The target is a DUF1508 domain-containing protein from Apibacter.

Target sequence: MTLTNNNKKFYFEIHKYKDNLFYFNLKDEEGNIYLESDLYVRKTSCQEELKSVIRNFKNEDRFRVIQTFDKKWIFLLRDESGEIIVESPSFETKEEAISLIKNLKNLSLKTPVVDNTKIKN

Starting nanobody (VHH), numbered sequentially along the chain: DVQLVESGGGLVQAGGSLRLSCAASGFIFSNHHMYWGRQAPGKGREWVSFISKNGGDTAYASSVKGRFTISRDNAKNTLYLQMNNLKPEDTALYYCAKALVRGGNPSFSWGQGTQVTVSS

Backbone model:
């Protein structure tokens, strides 16, 4: 039995930090955070990185699962140039990291994106 | 554990130049945007400069534009700040930093800093 459900619904959020920095994260319907980006000084750069990340999820060869010094596990995602574009959170087991990668490969540019930088309500 | 070690500070006369370095370890340097900040005596820490993880995008505080240049060498895990035409108001403890976003709460990991003192 797998640790994850392939029908789990994911969405991205774009956030502003201290009025001049931007980041995105990937969440499920329960609000659990699965990926977090770096901070960007331009919203357009943040949005382009989000799209680049989704495009690269499709290529299994661009993921690398590694063990860190604390005996936990992360995965890295590289783009076509070999640049690292995602560093995952730490997982207690290798299987947890691999399970998330399988879910990410199912995502597309149709994945919902909630833009929290323009909230007027 | 993130380690950021700044160097290259010192005493310089106004109009002079210094080049700061920041040696990074404990994280994948090429996957992170990097920042310089500074803290003048009796003041809060302020942002100075930004460079994207691949070096293709940079930004500067208005007070240093045209005088300071941020750069990075991802093969050497090193961040740089070239400071030209230094002024007494540039006197500060200079820090390099990386962002840390965990649980939706952005923060920064800072080094211990390197002192820059500009005499008139």
């Amino acid at each position: 039995m797998t640790l994850t459900n392939n029908n789990k619904k994911f969405y991205f959020e774009i956030h502003k930090y201290k009025d001049n920095l931007f980041y995105f994260n990937l969440k499920d319907e329960e609000g659990n955070i699965y990926l977090e980006s770096d901070l960007y000084v331009r919203k357009t750069s943040c949005q382009e990185e989000l799209k680049s990340v989704i495009r690269n999820f499709k290529n299994e060869d661009r993921f690398r699962v590694i063990q860190t010094f604390d005996k936990k596990w992360i995965f890295l995602l590289r783009d076509e140039s070999g640049e690292i574009i995602v560093e995952s959170p730490s997982f207690e087991t290798k299987e947890e990291a691999i399970s998330l990668i399988k879910n990410l490969k199912n995502l597309s540019l149709k994945t919902p994106v909630v833009d929290n930088t323009k909230i007027k309500n | 554990d993130v380690q950021l070690v700044e160097s290259g500070g010192g005493l310089v006369q106004a109009g002079g130049s210094l080049r700061l370095s920041c040696a990074a370890s404990g994280f994948i340097f090429s996957n992170h945007h990097m920042y310089w900040g500074r803290q003048a005596p009796g003041k809060g820490r302020e942002w100075v400069s930004f460079i994207s993880k691949n070096g293709g995008d940079t930004a500067y505080a208005s007070s240093v534009k045209g005088r300071f240049t941020i750069s990075r060498d991802n093969a050497k895990n090193t961040l740089y700040l070239q400071m030209n035409n230094l002024k007494p108001e540039d006197t500060a403890l200079y820090y390099c930093a990386k962002a840390l976003v965990r649980g939706g709460n952005p923060s920064f990991s800072w080094g211990q800093g390197t002192q820059v003192t500009v005499s008139s």

Every structure and binding effect described here comes from computed models of the complex, and none has been measured.

## Mutant 1: p.Gly104Asn

The CDR3 mutation p.Gly104Asn is predicted to impair binding. Neither the starting nanobody nor this mutant can be placed reliably on the target, so contacts cannot explain the difference. The starting design remains the parent sequence.

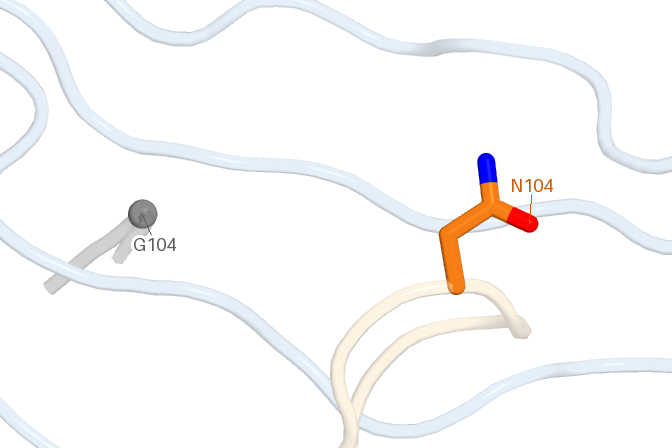
Close-up of p.Gly104Asn with the old binder laid onto the new pose, old side chain gray and new orange; target residues, blue in close-ups, are too distant to appear here. Only one of the repeated predictions is pictured each time, with dashes for its possible hydrogen bonds; the text counts only contacts that most of the models share.

## Mutant 2: p.His33Asn/p.Pro106Ile

Together, p.His33Asn/p.Pro106Ile are predicted to stabilize the complex greatly, and this mutant becomes the parent sequence. A defined binding mode appears. In CDR1, Asn33 lies against target Asp38 and Tyr40 and forms backbone-mediated hydrogen bonds with target Asp38 and Leu39. In CDR3, Ile106 rests on target Tyr17, Tyr23 and Leu39, a patch suited to a nonpolar side chain. Either mutation, or both, could be responsible.

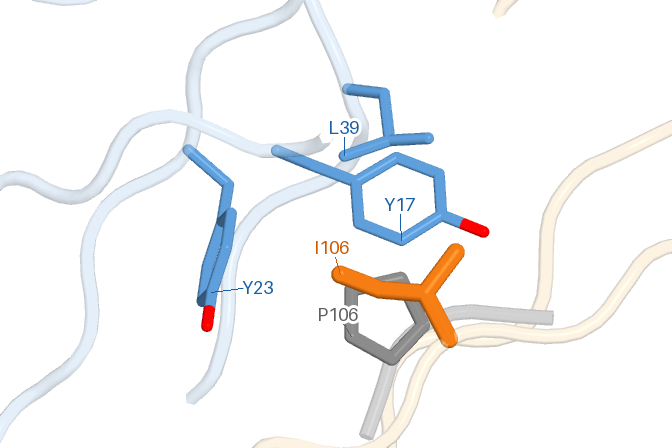
The p.Pro106Ile site with target Tyr17, Tyr23 and Leu39.

## Mutant 3: p.Asp57Gln/p.Phe108Val

With p.Asp57Gln/p.Phe108Val, the nanobody is far less likely to bind, by the model. In the parent sequence, CDR2 Asp57 forms a salt bridge with target Arg42 and a hydrogen bond with target Ser45, while CDR3 Phe108 leans on target Leu39. Glutamine removes the charge and valine shortens the nonpolar reach. Either loss might explain why the mutant has no dependable placement.

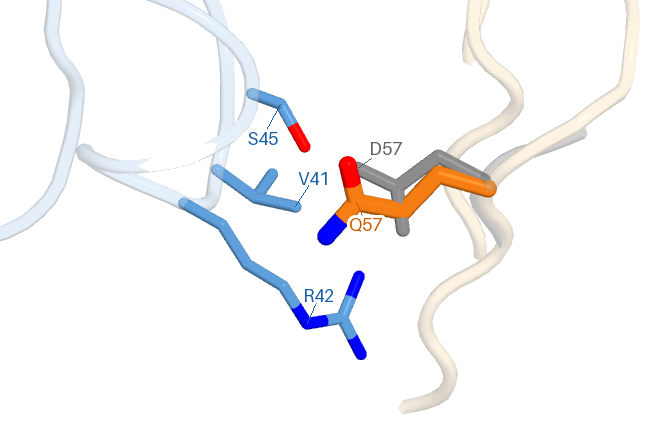
The p.Asp57Gln site, laid onto the parent's pose, with target Val41, Arg42 and Ser45.

## Mutant 4: p.Asn31Ile/p.Val101Ser/p.Ile106Met

The p.Asn31Ile/p.Val101Ser/p.Ile106Met mutant is predicted to bind more weakly. In CDR1, Ile31 keeps the contact with target Ile84 and adds target Glu87. Binder Met106 stays on the tyrosine patch, gaining a backbone hydrogen bond with target Tyr17, and binder Ala59 now meets target Val41. However, CDR3 Ser101, though hydrogen-bonded to target Glu36, gives up valine's packing against target Tyr23 and Leu39. That lost nonpolar cover may outweigh the gains.

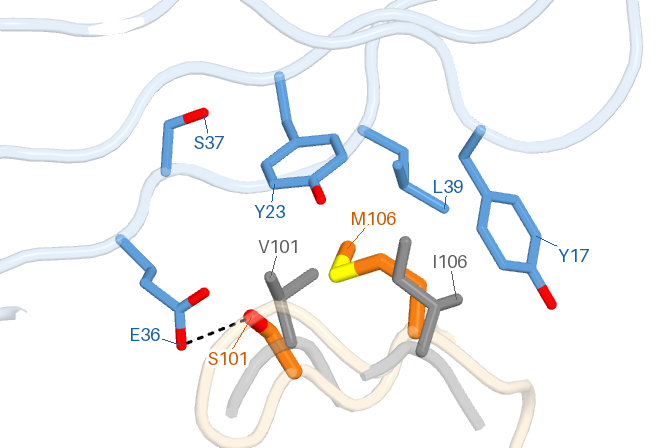
The p.Val101Ser/p.Ile106Met sites with target Tyr17, Tyr23, Glu36 and Leu39.

## Mutant 5: p.Ala99Val/p.Arg102Asp/p.Gly103Ser

Changing CDR3 by p.Ala99Val/p.Arg102Asp/p.Gly103Ser is predicted to destabilize the complex. Binder Arg102 only grazes target Glu36, but aspartate puts a negative charge beside that carboxylate, probably causing repulsion. Binder Val99 touches target Leu39 as alanine does, while binder Phe108 loses its hold on that leucine. The backbone hydrogen bond from binder position 103 to target Glu36 survives.

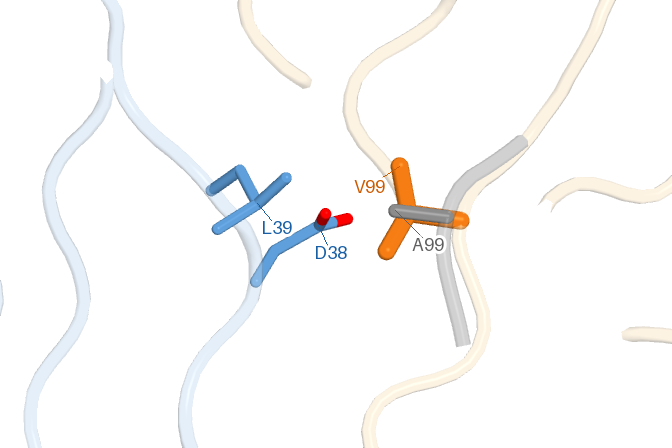
The p.Ala99Val site with target Asp38 and Leu39.

## Mutant 6: p.Thr58Asp/p.Ala99Tyr

The pair p.Thr58Asp/p.Ala99Tyr is predicted to be severely damaging. In the parent sequence, CDR2 Thr58 has a backbone hydrogen bond with target Arg42, and the methyl group of binder Ala99 sits against target Leu39. The mutant finds no clear binding mode. A tyrosine ring may be too large for the space at 99, although the new charge at 58 could also contribute.

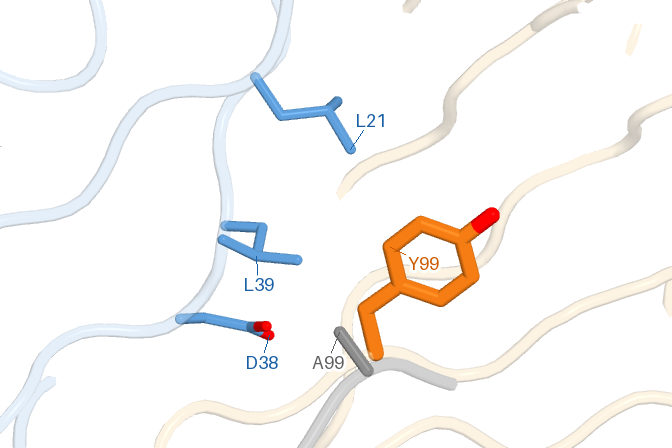
The p.Ala99Tyr site with target Leu21, Asp38 and Leu39.

## Mutant 7: p.Gly103Leu

On its own, p.Gly103Leu is predicted to improve binding, and it joins the parent sequence. Binder Leu103 keeps glycine's backbone hydrogen bond with target Glu36, and over in CDR1, Asn31 gains contact with target Ile85. The leucine side chain has no steady partner of its own, so the benefit may be indirect, perhaps from restricting a loop that glycine leaves flexible.

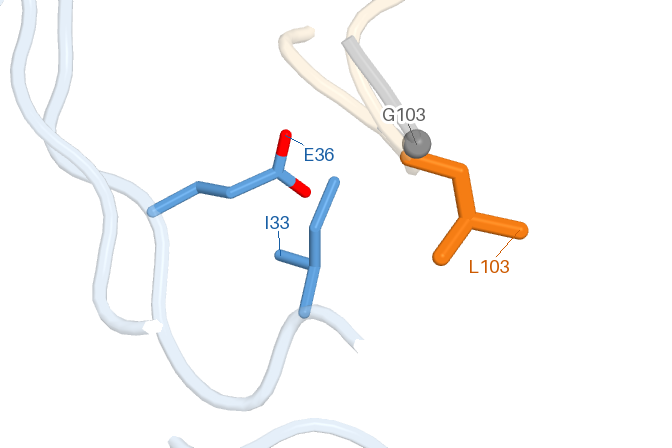
The p.Gly103Leu site with target Ile33 and Glu36.

## Mutant 8: p.Ser30Arg

In CDR1, p.Ser30Arg is predicted to impair binding sharply. Binder Ser30 just brushes target Glu83, whereas the longer arginine brings its positive charge near target Arg78. Packing is also lost between binder Ile28 and target Glu87, and between binder Asn31 and target Ile85. Repulsion plausibly shifts the loop, despite the acidic residue nearby.

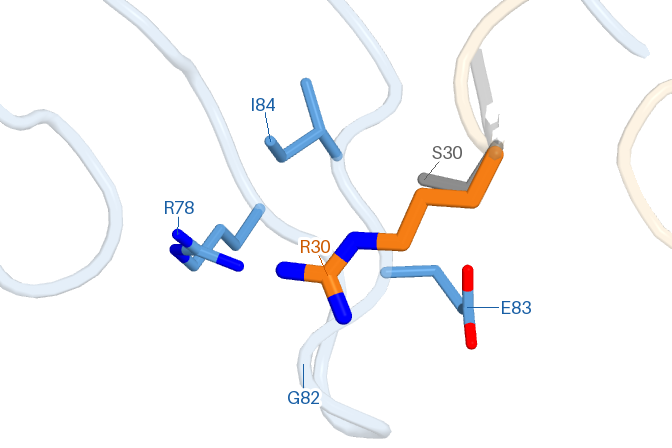
The p.Ser30Arg site with target Arg78, Glu83 and Ile84.

## Mutant 9: p.Ile106Pro

The reversion p.Ile106Pro is predicted to destabilize the complex markedly. Proline still covers target Tyr17, Tyr23 and Leu39, and adds a backbone hydrogen bond with Tyr17. Binder Tyr35 also bonds to the backbone of target Leu39, and binder Leu103 reaches target Ile33. Yet binder Val101 leaves target Tyr23 and Leu39, and binder Ile28 leaves target Glu87. In this background, proline's cost may lie in how it repositions other residues.

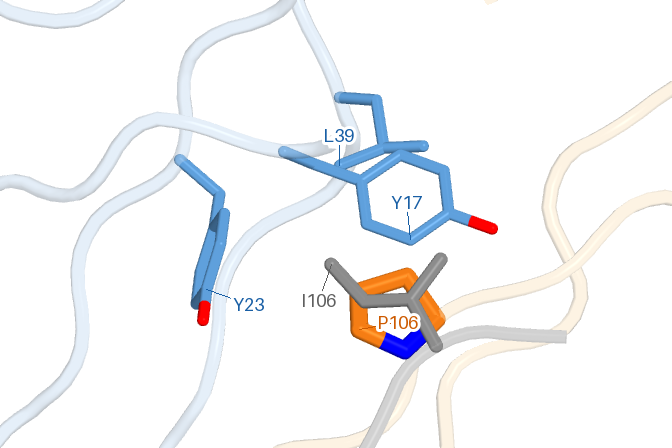
The p.Ile106Pro site with target Tyr17, Tyr23 and Leu39.

## Mutant 10: p.Gly104Asn/p.Ile106Pro

By the model, p.Gly104Asn/p.Ile106Pro makes the nanobody much less likely to bind. In the parent sequence, Gly104 has a backbone hydrogen bond with target Glu36 and Ile106 covers the target's tyrosine patch. The mutant's position is too uncertain to assign contacts. Removing a glycine and adding a proline both narrow the backbone's options, which may disfavor the bound shape of CDR3.

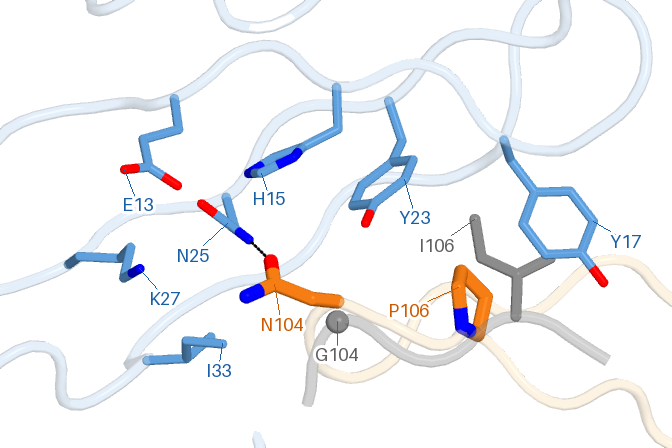
The p.Gly104Asn/p.Ile106Pro sites with target residues including His15, Tyr17, Tyr23 and Asn25.

## Mutant 11: p.Gly56Asp/p.Ile106Pro

A nanobody carrying p.Gly56Asp/p.Ile106Pro is predicted to bind far more weakly. It does not settle convincingly on the target. CDR2 Gly56 has no lasting target contact to lose, whereas binder Ile106 sits on target Tyr17, Tyr23 and Leu39. Proline alone is already very costly in this parent sequence, so the result says little about aspartate at 56.

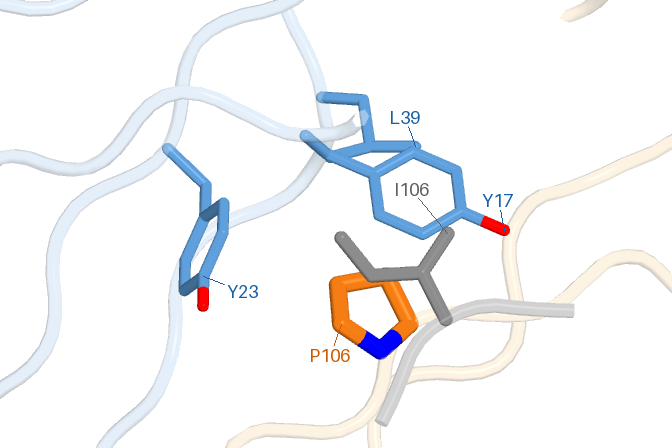
The p.Ile106Pro site beside target Tyr17, Tyr23 and Leu39.

## Mutant 12: p.Thr58Ile/p.Gly104Asn

The combination p.Thr58Ile/p.Gly104Asn is predicted to be tolerated, with essentially no change, and is not carried forward. Binder positions 58 and 104 keep their backbone hydrogen bonds with target Arg42 and Glu36, respectively. Asn104 adds hydrogen bonds to target Tyr23 and Asn25, binder Asp57 nestles against target Ser45, and binder Leu103 meets target Ile33. These additions bring no net gain, perhaps because polar groups must shed water before pairing.

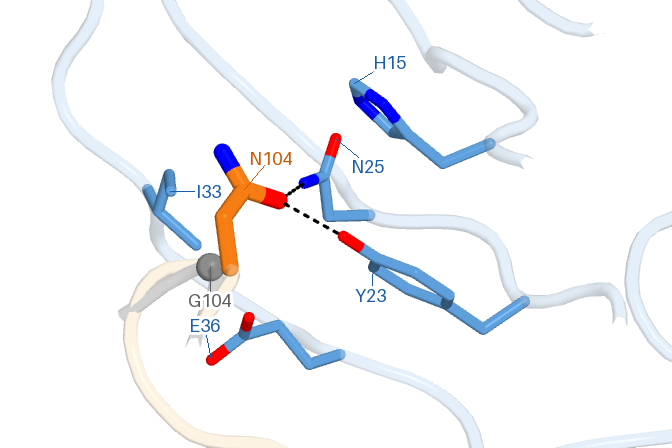
The p.Gly104Asn site with target Tyr23, Asn25, Ile33 and Glu36.

## Mutant 13: p.Asn33Ile

The single mutation p.Asn33Ile is predicted to be highly damaging. Binder Asn33 fits against target Asp38 and Tyr40 and hydrogen-bonds to the backbone of target Leu39; with isoleucine, no reliable arrangement remains. Isoleucine is similar in size but branched near the backbone and without an amide, suggesting that this site depends on asparagine's shape and hydrogen bonding.

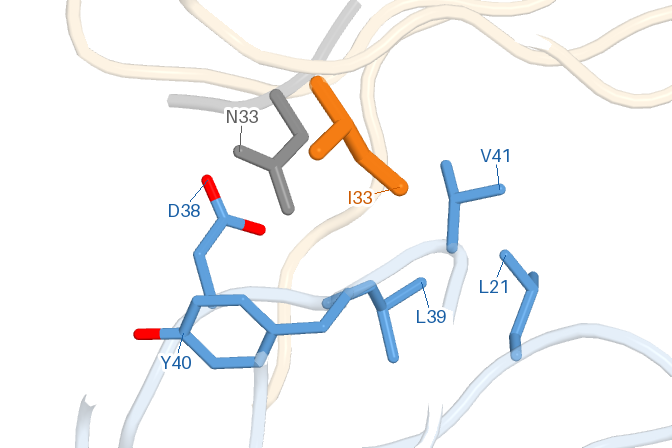
The p.Asn33Ile site with target Asp38, Leu39 and Tyr40.

## Mutant 14: p.Thr58Ile/p.Arg102Tyr/p.Ile106Pro

Taken together, p.Thr58Ile/p.Arg102Tyr/p.Ile106Pro are predicted to be advantageous, and all three enter the parent sequence. The contacts do not explain why. Binder Ile58 loses threonine's backbone hydrogen bond with target Arg42, binder Tyr102 skims target Glu36 as arginine does, and binder Pro106 occupies isoleucine's patch. Since proline alone is strongly unfavorable, one or both companion mutations apparently compensate for it or change how it is accommodated.

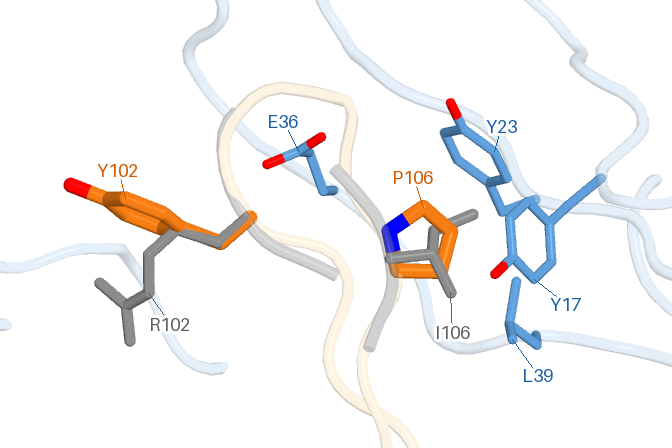
The p.Arg102Tyr/p.Ile106Pro sites with target Tyr17, Tyr23, Glu36 and Leu39.

## Mutant 15: p.Asp57Tyr/p.Ala99Ile/p.Pro106Phe

Against the updated parent sequence, p.Asp57Tyr/p.Ala99Ile/p.Pro106Phe is predicted to destabilize the complex severely. The binding mode becomes uncertain. Tyrosine cannot reproduce the salt bridge from binder Asp57 to target Arg42 and may also forfeit the hydrogen bond to target Ser45. The other mutations add bulk facing target Leu39 and the tyrosine patch, so lost charge and crowding are both plausible causes.

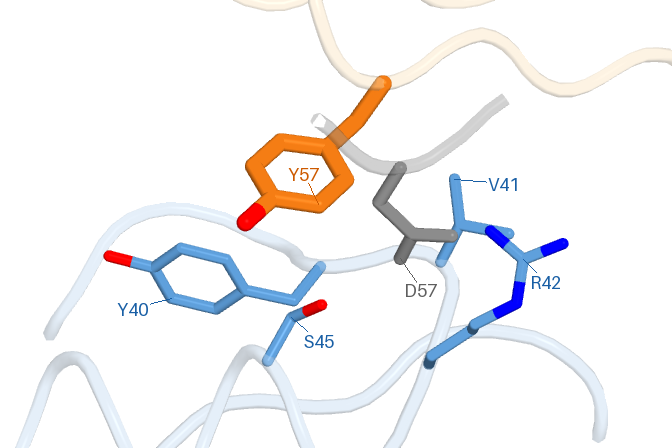
The p.Asp57Tyr site with target Tyr40, Val41, Arg42 and Ser45.

## Mutant 16: p.His32Ser/p.Ala99Gly/p.Gly104Asn

The p.His32Ser/p.Ala99Gly/p.Gly104Asn mutant is far less likely to bind, by the model, and has no well-defined position on the target. Serine may be too short to keep the hydrogen bond from CDR1 His32 to target Glu87, and glycine at 99 removes the methyl that touches target Leu39. Binder Gly104, whose backbone bonds to target Glu36, is replaced too, although mutant 12 shows that asparagine can fit there.

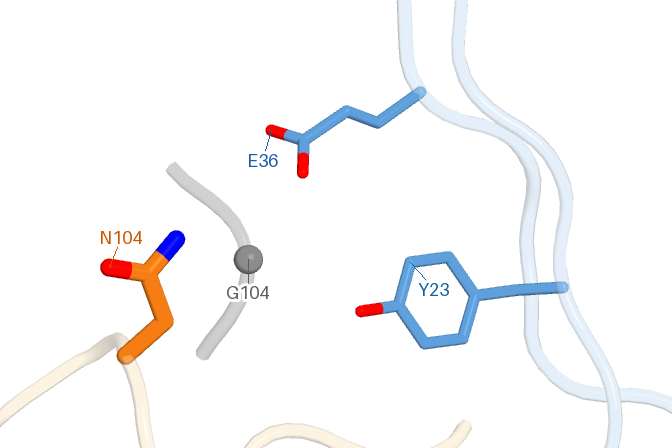
The p.Gly104Asn site, laid onto the parent's pose, with target Tyr23 and Glu36.

## Mutant 17: p.Asn33Trp/p.Ala99Leu

Introducing p.Asn33Trp/p.Ala99Leu is predicted to impair binding greatly. Binder Asn33 and Ala99 both meet target Leu39, the former by bonding to its backbone and the latter by packing. Enlarging both probably overfills this region while removing the asparagine amide, which would account for the lack of a credible docked arrangement.

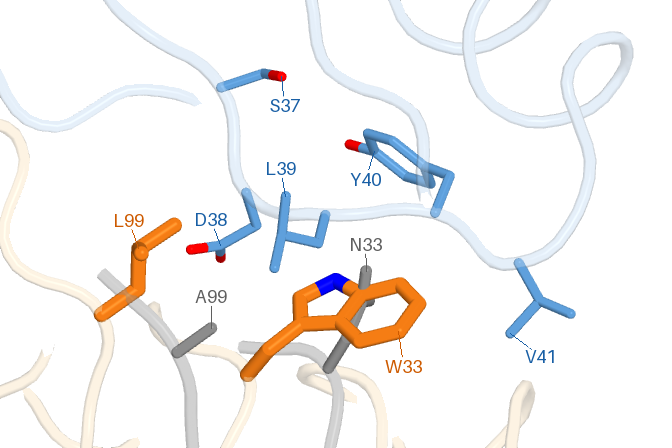
The p.Asn33Trp/p.Ala99Leu sites with target Ser37 through Val41.

## Mutant 18: p.Lys53Arg/p.Leu103Gly

With p.Lys53Arg/p.Leu103Gly, the nanobody is predicted to bind much more weakly. In CDR2, Arg53 retains lysine's salt bridge with target Glu49, bonds to the backbone of target Ile84 and touches target Ile85. Meanwhile, binder Asn31 loses its contacts with target Ile85 and Glu87, and binder Ile28 comes away from that glutamate. Arginine may displace CDR1, but it cannot take sole blame: Gly103, though still bonded to target Glu36, reverses an earlier favorable mutation.

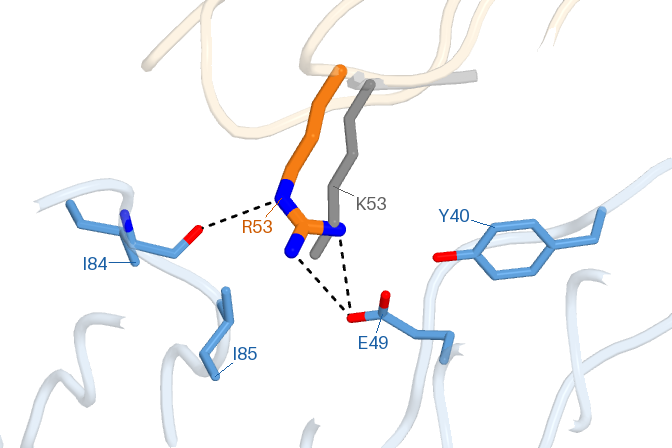
The p.Lys53Arg site with target Tyr40, Glu49, Ile84 and Ile85.

## What the predictions favor

The best design is mutant 14, which is predicted to bind far more tightly than the starting nanobody. It differs from the start by p.His33Asn/p.Thr58Ile/p.Arg102Tyr/p.Gly103Leu, with position 106 back at proline.

Final sequence: DVQLVESGGGLVQAGGSLRLSCAASGFIFSNHNMYWGRQAPGKGREWVSFISKNGGDIAYASSVKGRFTISRDNAKNTLYLQMNNLKPEDTALYYCAKALVYLGNPSFSWGQGTQVTVSS

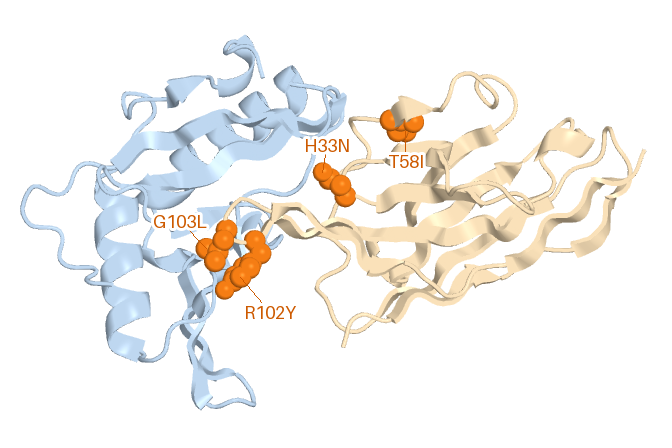
The whole final complex, with the target pale blue, the binder pale orange and side chains that differ from the start as orange spheres.

The predictions favor a binder that fits closely around target Leu39. Binder Asn33 hydrogen-bonds to the backbone there, while a small Ala99 and nonpolar Val101 and Phe108 surround the leucine, and binder Phe50 covers target Tyr40 and Val41. Binder position 106 suits a nonpolar residue against target Tyr17 and Tyr23, either isoleucine or, in a suitable background, proline. The backbone at binder positions 103 and 104 engages target Glu36, with leucine preferred to glycine at 103.

Around this core, the models favor keeping binder Asp57 paired with target Arg42, binder Lys53 with target Glu49, and CDR1 Ile28, Asn31 and His32 along the surface formed by target Ile84, Ile85 and Glu87. They argue against replacing binder Asn33 with a hydrophobic residue or placing arginine at 30, near target Arg78. Resizing binder Ala99, neutralizing Asp57, making 101 polar and making 102 acidic also look best avoided, though each appears only alongside other mutations.